Side-chain swaps in a minibinder against a RelE/ParE family toxin

The target was a type II toxin-antitoxin system RelE/ParE family toxin from Streptosporangiaceae.

Target sequence: MAFTIILGSKIAEEQVDSLTDSEFAALMEVYETLRLVPENGEKLKREAPDGSAIRMITHRGIEVIYHIVGHAVEVVIIRVNRFPT

Starting binder sequence: QKLTIKQLIKKNLEALDKIPNLSAKVVSDFEKILISLLKEVIAAKTKKEKDKIFDKYQKIIEKKVEAGEFDQLKDLIDKGVLVLSKDKYKEDN

Predicted structure:
Amino acid sequence: MAFTIILGSKIAEEQVDSLTDSEFAALMEVYETLRLVPENGEKLKREAPDGSAIRMITHRGIEVIYHIVGHAVEVVIIRVNRFPT
Amino acid sequence: QKLTIKQLIKKNLEALDKIPNLSAKVVSDFEKILISLLKEVIAAKTKKEKDKIFDKYQKIIEKKVEAGEFDQLKDLIDKGVLVLSKDKYKEDN
């Protein structure tokens, strides 16, 4: 069963809207991982309000911060940042 | 109205996310098509090349529907919600 990806904030929505086509392709490759194996992202030391771990994946110049709502089979995107190069 | 490649792909992903109980294989297969299309369109140098890329991936989708591999997507494909049409694509200049 594939996870549903939800943009969890207006800031995340705006960040995705601002991506270049190349950065968006990188995001879609991260989405592929998040839909199947979202637990592969690095656990950060912070938790979302529901107690779930905040996780991070970096890929091709972007950093995706998210958490997993396992009972709903959802991945909630908190931030999509450009990774400094 | 015509859409940029990013807007077109976002519309397809949003439609995909609304289908209840969509199998992981169907999602993965369709999303791989979208990713491949995006990468090829970005790399293409002319509108003619981009049009051929859209035609190629539209045929791939149609063949997967005919083979029964995209049954869960069929309703949205038939309604034109999940479509990769060059007629809806706006060239960025």

All structures and changes in binding described here came from computation, not measurement.

1. If I had to sum up the prediction for L38H in a word, it would be neutral. In the binder's second helix, L38 had rested against target F24 and A25. Histidine kept both contacts and added a hydrogen bond to target D21, but binder K6 lost its bond to the backbone of target D17. Gains and losses may have cancelled, and the starting design remained the parent.

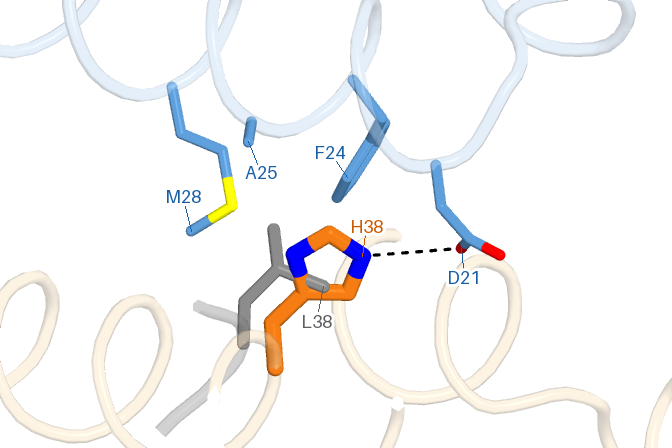
L38H is shown with the old side chain in gray, the new one in orange, and target D21, F24, A25 and M28 in blue. Dashes in these pictures mark polar contacts in a single prediction; the text follows the consensus of the predictions, so the two can differ.

2. With L13R, the binder was predicted to hold the target about as firmly as the parent did. Like the leucine it replaced in the first helix, arginine touched target M28. It also reached target Y31, but brought a positive charge near target R35, which perhaps offset the extra packing. The swap was not kept.

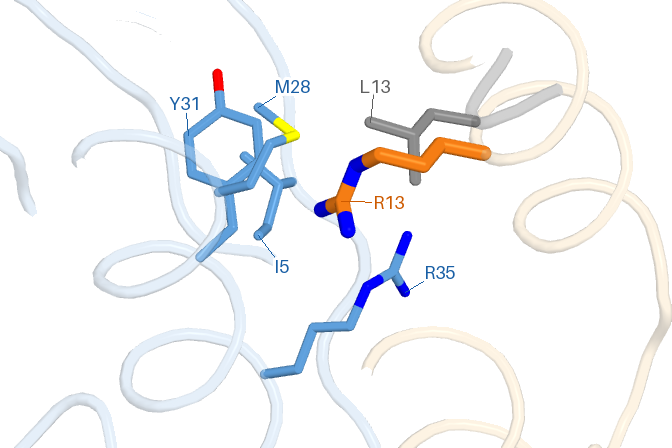
L13R is shown with target I5, M28, Y31 and R35.

3. Against the target, the E31Q variant was predicted to perform better than the parent. In the binder's second helix, E31 had formed a salt bridge with target R35. Glutamine hydrogen-bonded to that arginine instead and also settled against target E32. A neutral amide probably suited a spot between opposite charges, since it could engage the arginine without repelling the glutamate. This variant became the parent.

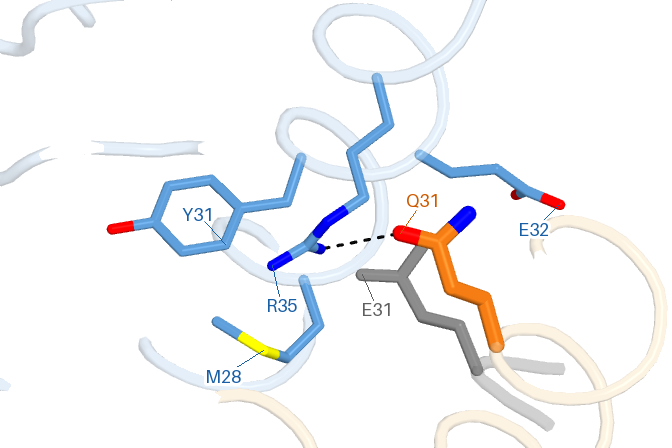
E31Q is shown with target M28, Y31, E32 and R35.

4. In a word, the computed effect of K6R was neutral. From the first helix, binder K6 had hydrogen-bonded to the backbone of target D17 and L19. Arginine bonded to the backbone of target L19 and T20, stayed against F24 and added a salt bridge with D21. Binder D92 also came near that aspartate, possibly cancelling the benefit. Lysine stayed.

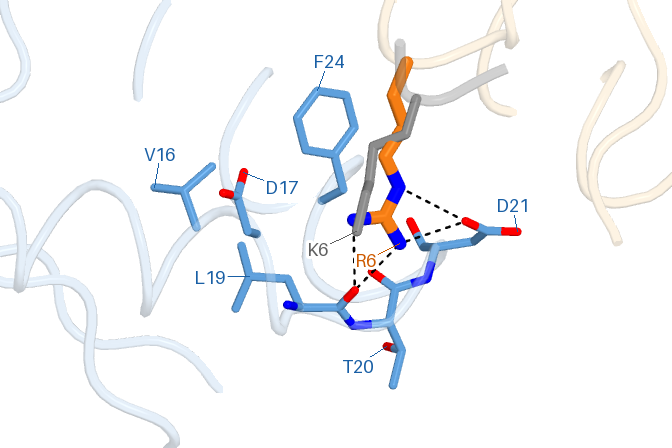
K6R is shown with target D17, L19, T20, D21 and F24.

5. With I42H, the modelled binder held the target far less firmly. In the second helix, binder I42 had leaned on target D21, and histidine kept that contact while adding a hydrogen bond. The contacts did not explain so large a loss, but they showed that an extra hydrogen bond was no guarantee of improvement. The swap was dropped.

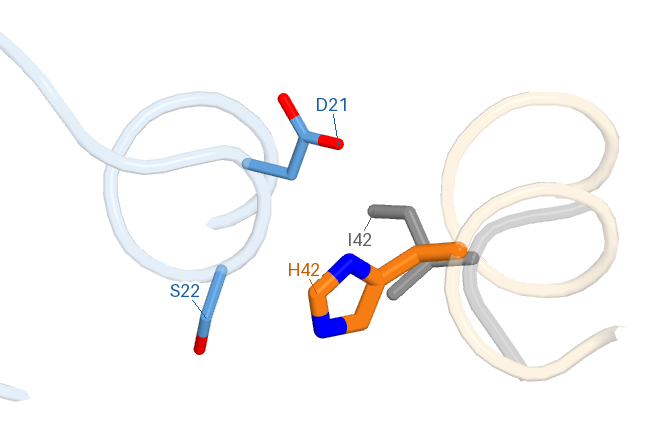
I42H is shown beside target D21 and S22.

6. The L13Y+L38V variant performed far worse than the parent in the prediction. Binder L13 had touched target M28, and binder L38 had covered target F24 and A25, but the variant could not be placed reliably on the target. Tyrosine may have been too bulky or valine too short. Neither swap was tested alone, and neither was kept.

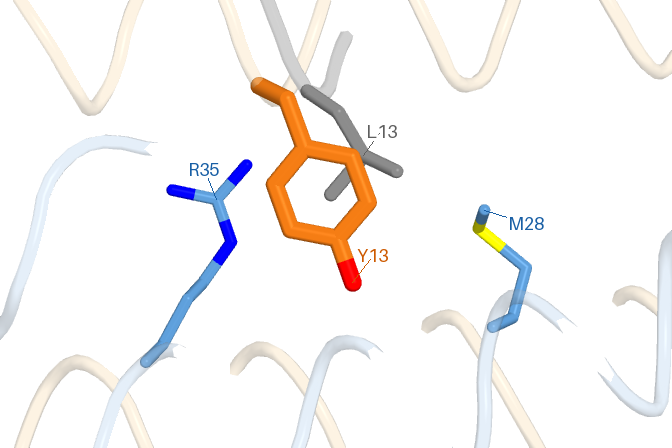
L13Y is shown beside target M28 and R35.

7. Summed up briefly, the prediction for A24L+Q31E was far worse. In the second helix, binder A24 had only grazed the target, whereas leucine lay against target M1, A2 and L36. Glutamate at binder position 31 restored the salt bridge with target R35 but lost contact with target E32. Undoing the gain of trial 3 probably contributed, although the leucine could have added to the loss. Both were discarded.

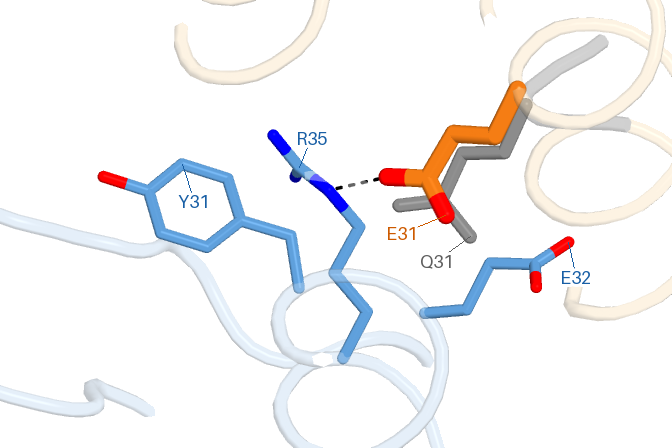
Q31E is shown with target Y31, E32 and R35.

8. With I5Y+V27D, the binder was expected to hold the target far less firmly. Binder I5, in the first helix, had been at the edge of contact with target D21, while binder V27, in the second, had rested on target A2 and R35. The variant gave no trustworthy model of the complex, so the loss could not be traced to either swap. The parent was unchanged.

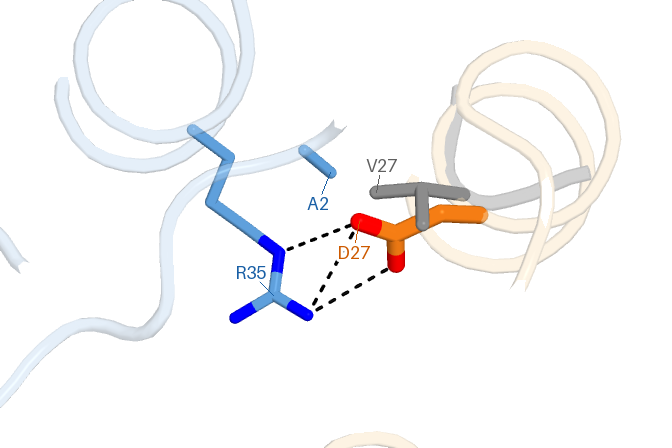
V27D, one swap of the pair, is shown with target A2 and R35.

9. Against the target, V27D alone was predicted to perform worse than the parent. Aspartate formed a salt bridge with target R35 but gave up valine's packing against target A2 and R35, and binder Q31 lost its packing against target E32. The charge pair apparently did not repay those losses, and the swap was rejected. The milder drop than in trial 8 suggested that I5Y had done some harm there too.

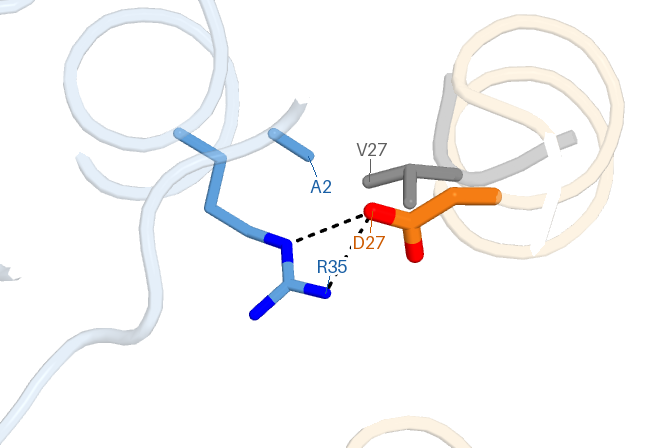
V27D is shown with target A2 and R35.

10. My one-word summary of the prediction for L22V+S28N would be neutral. Binder L22, in a loop, had brushed target A2, while valine made no lasting contact. In the second helix, asparagine at position 28 sat more closely against target L36 than serine had, but binder Q31 lost its packing against target R35. These small shifts may have balanced, and neither swap was carried forward.

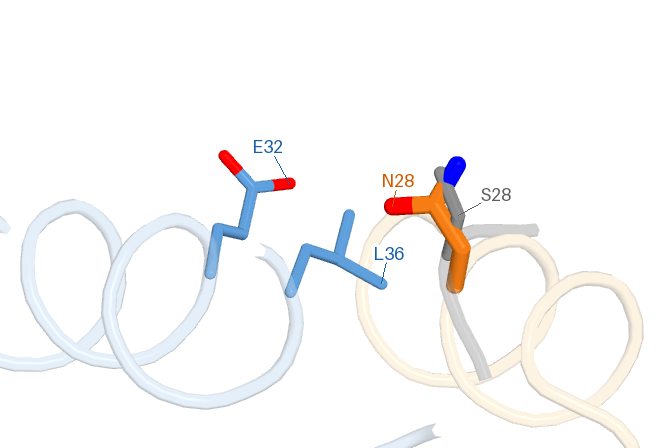
S28N is shown beside target E32 and L36.

11. With L13V, the binder was predicted to hold the target more firmly. Leucine had touched target M28, whereas valine met target Y31. Nearby, binder D17 came against target I5 and hydrogen-bonded to its backbone. Binder K6 also gained packing against target D17, although binder K10 left target F24. Arginine had reached the same tyrosine without benefit, so the gain may have come from a smaller side chain letting the first helix settle differently. This variant became the parent.

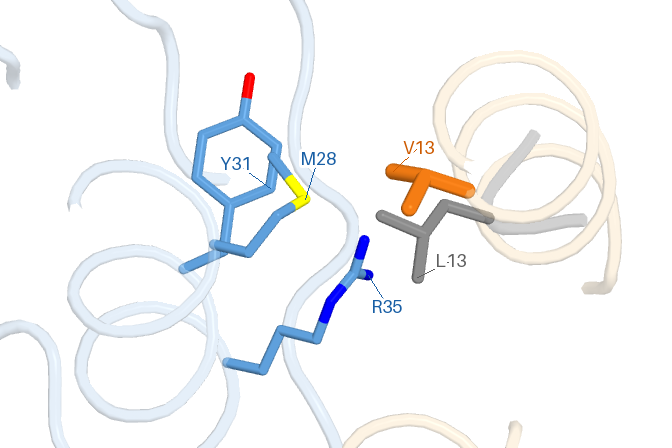
L13V is shown with target M28, Y31 and R35.

12. The L22V variant performed worse than the parent in the model. Leucine in this binder loop had lightly touched target M1 and A2, and valine made no steady contact. Such faint contacts did not readily explain the loss. The same swap had been tolerated in trial 10, but alongside S28N and on an earlier parent, so its cost may have depended on context. Leucine stayed.

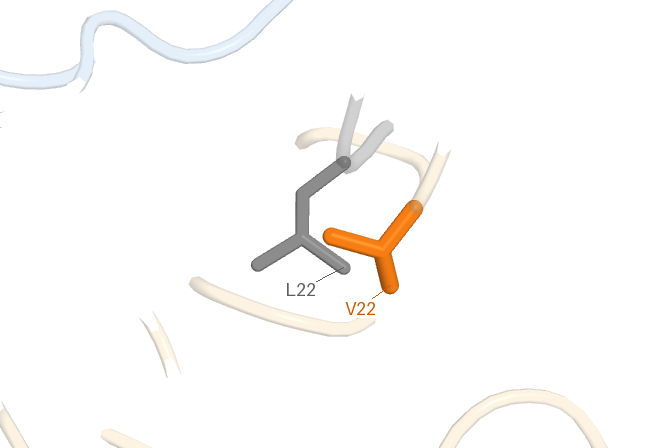
L22V is shown with no target residue close enough to be drawn.

13. For Q58E, the prediction came down to one word, neutral. Position 58 lay in the binder's third helix, and neither glutamine nor glutamate had a stable contact with the target. The added charge was probably too remote to matter, and the swap was not adopted.

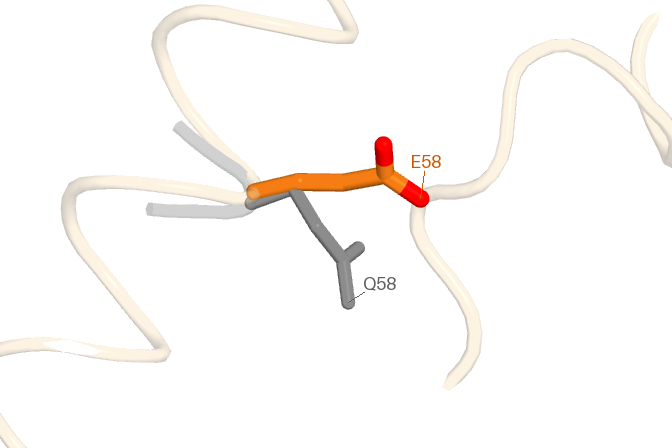
Q58E is shown without target residues, none being near enough to draw.

14. With V27A+L38I, the modelled binder held the target more firmly. Alanine only skimmed target A2 and R35, where valine had packed, while isoleucine kept leucine's contacts with target F24 and A25. Binder S28 gained a hydrogen bond to target E32 and contact with target L36, and binder K32 replaced binder I35 against target E32. The second helix may have seated itself better, though neither swap could be credited alone. Both passed into the new parent.

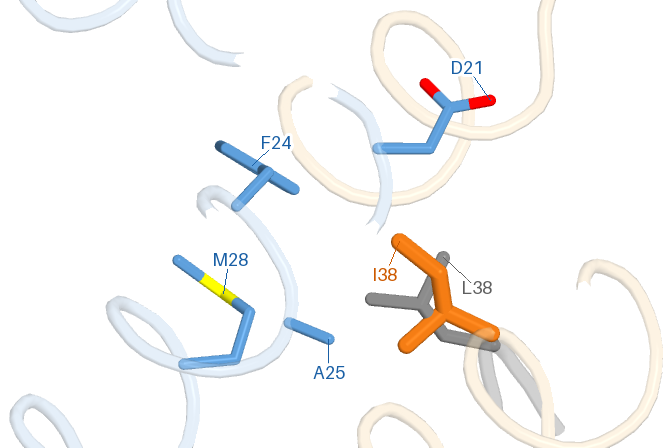
L38I is shown with target D21, F24, A25 and M28.

15. Against the target, the Q31W variant was predicted to perform far worse than the parent. Binder Q31 had by now been hydrogen-bonding to both target R35 and the backbone of target M28, while touching target E32. With tryptophan, no reliable bound arrangement emerged. Its large ring probably could neither fit this polar site nor replace the amide's bonds, and glutamine stayed.

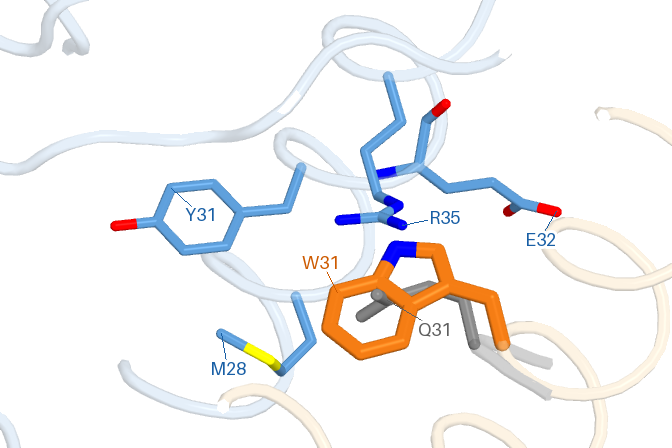
Q31W is shown with target M28, Y31, E32 and R35.

16. If one word had to cover the computed result of A24I, it would be neutral. Isoleucine turned alanine's glancing contacts with target M1, A2 and L36 into fuller packing, yet covering this patch seemed to earn little, and the swap was left out. Leucine had made the same contacts in trial 7, which pointed further toward Q31E as the main problem there.

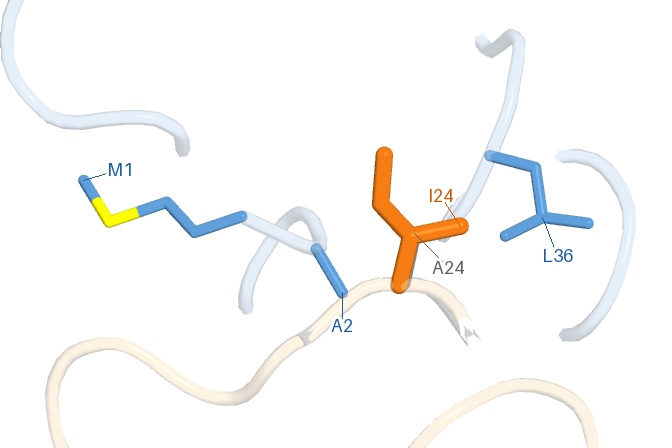
A24I is shown with target M1, A2 and L36.

17. With K39N+K47L, the binder was expected to hold the target about as firmly as before. In the second helix, binder K39 had formed a salt bridge with target E29 while lying near the like charge of target R60. Asparagine hardly reached either, so an attraction and a repulsion may have vanished together. Binder position 47, in the third helix, had no steady target contact with either side chain. Neither swap was retained.

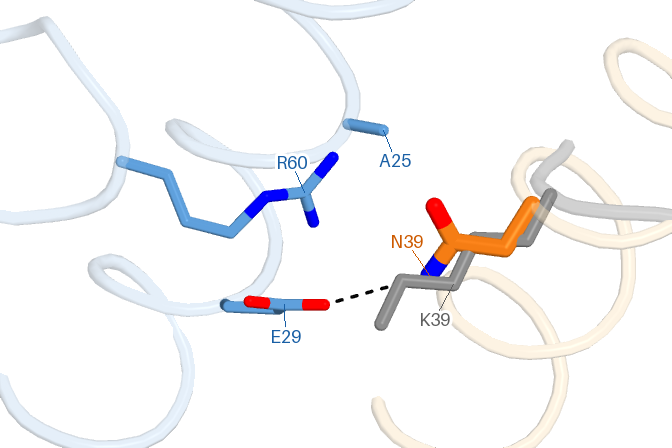
K39N is shown with target A25, E29 and R60.

18. The K6N+I35R variant performed far worse than the parent in the prediction. Binder K6 had bonded to the backbone of target D17 and L19, and binder I35 had lain against target M28 and E29. The new complex could not be modelled with confidence. Asparagine may have been too short to reach the backbone, or arginine may have disrupted the packing, but the effects could not be separated. Both were dropped.

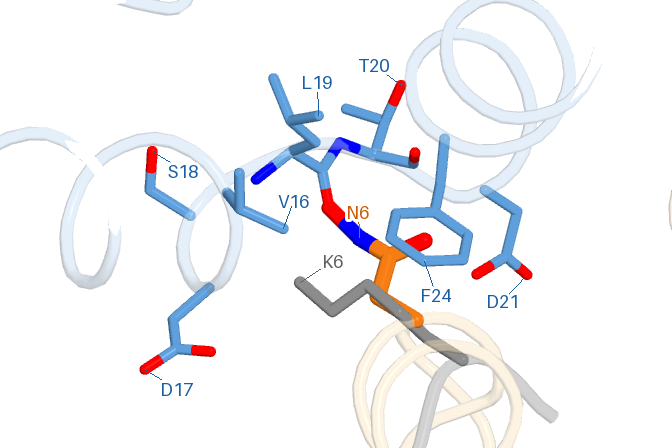
K6N is shown with target D17, L19, D21 and F24 among the surrounding residues.

The best design overall was the parent from trial 14, carrying L13V+V27A+E31Q+L38I. It was predicted to bind far better than the starting design, and its interface was modelled with confidence.

Final binder sequence: QKLTIKQLIKKNVEALDKIPNLSAKVASDFQKILISLIKEVIAAKTKKEKDKIFDKYQKIIEKKVEAGEFDQLKDLIDKGVLVLSKDKYKEDN

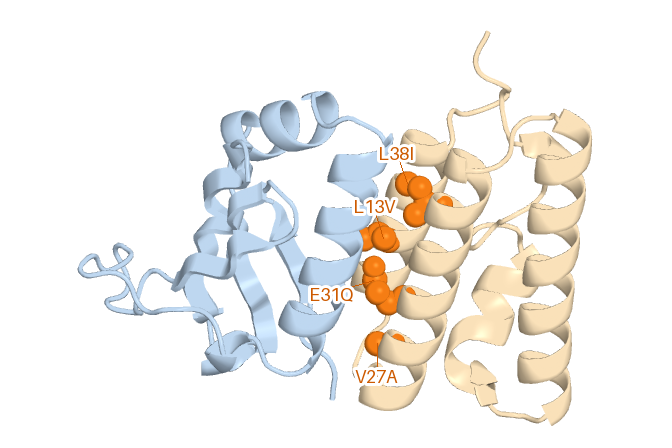
The whole final complex is shown with the target in pale blue, the binder in pale orange and the side chains that differ from the start as orange spheres.

The predictions favored a binder that covered the target's helical face with modestly sized aliphatic side chains. Binder I9, I35 and I38 shared the patch around target F24, A25 and M28, while binder V13 met target Y31. Valine did better than leucine at position 13, and isoleucine did far better than histidine at position 42, beside target D21.

Around that core, the favored design used well-placed polar groups. The clearest preference was for neutral glutamine at binder position 31, between target E32 and R35. Binder S28 and K32 also engaged target E32, binder K10 paired with target D17, and binder D17 linked target R35 with the backbone of target I5. A long basic side chain at binder position 6, either lysine or arginine, reached the target backbone around L19.

The predictions disfavored glutamate or tryptophan at binder position 31, aspartate at 27, histidine at 42 and, on its own, valine at 22. The pairs L13Y+L38V, I5Y+V27D and K6N+I35R also fared very poorly, while extra bulk at 24 and swaps in the third helix brought no evident benefit. Overall, the predictions favored side chains that fitted their surroundings over those that merely added a salt bridge or hydrogen bond.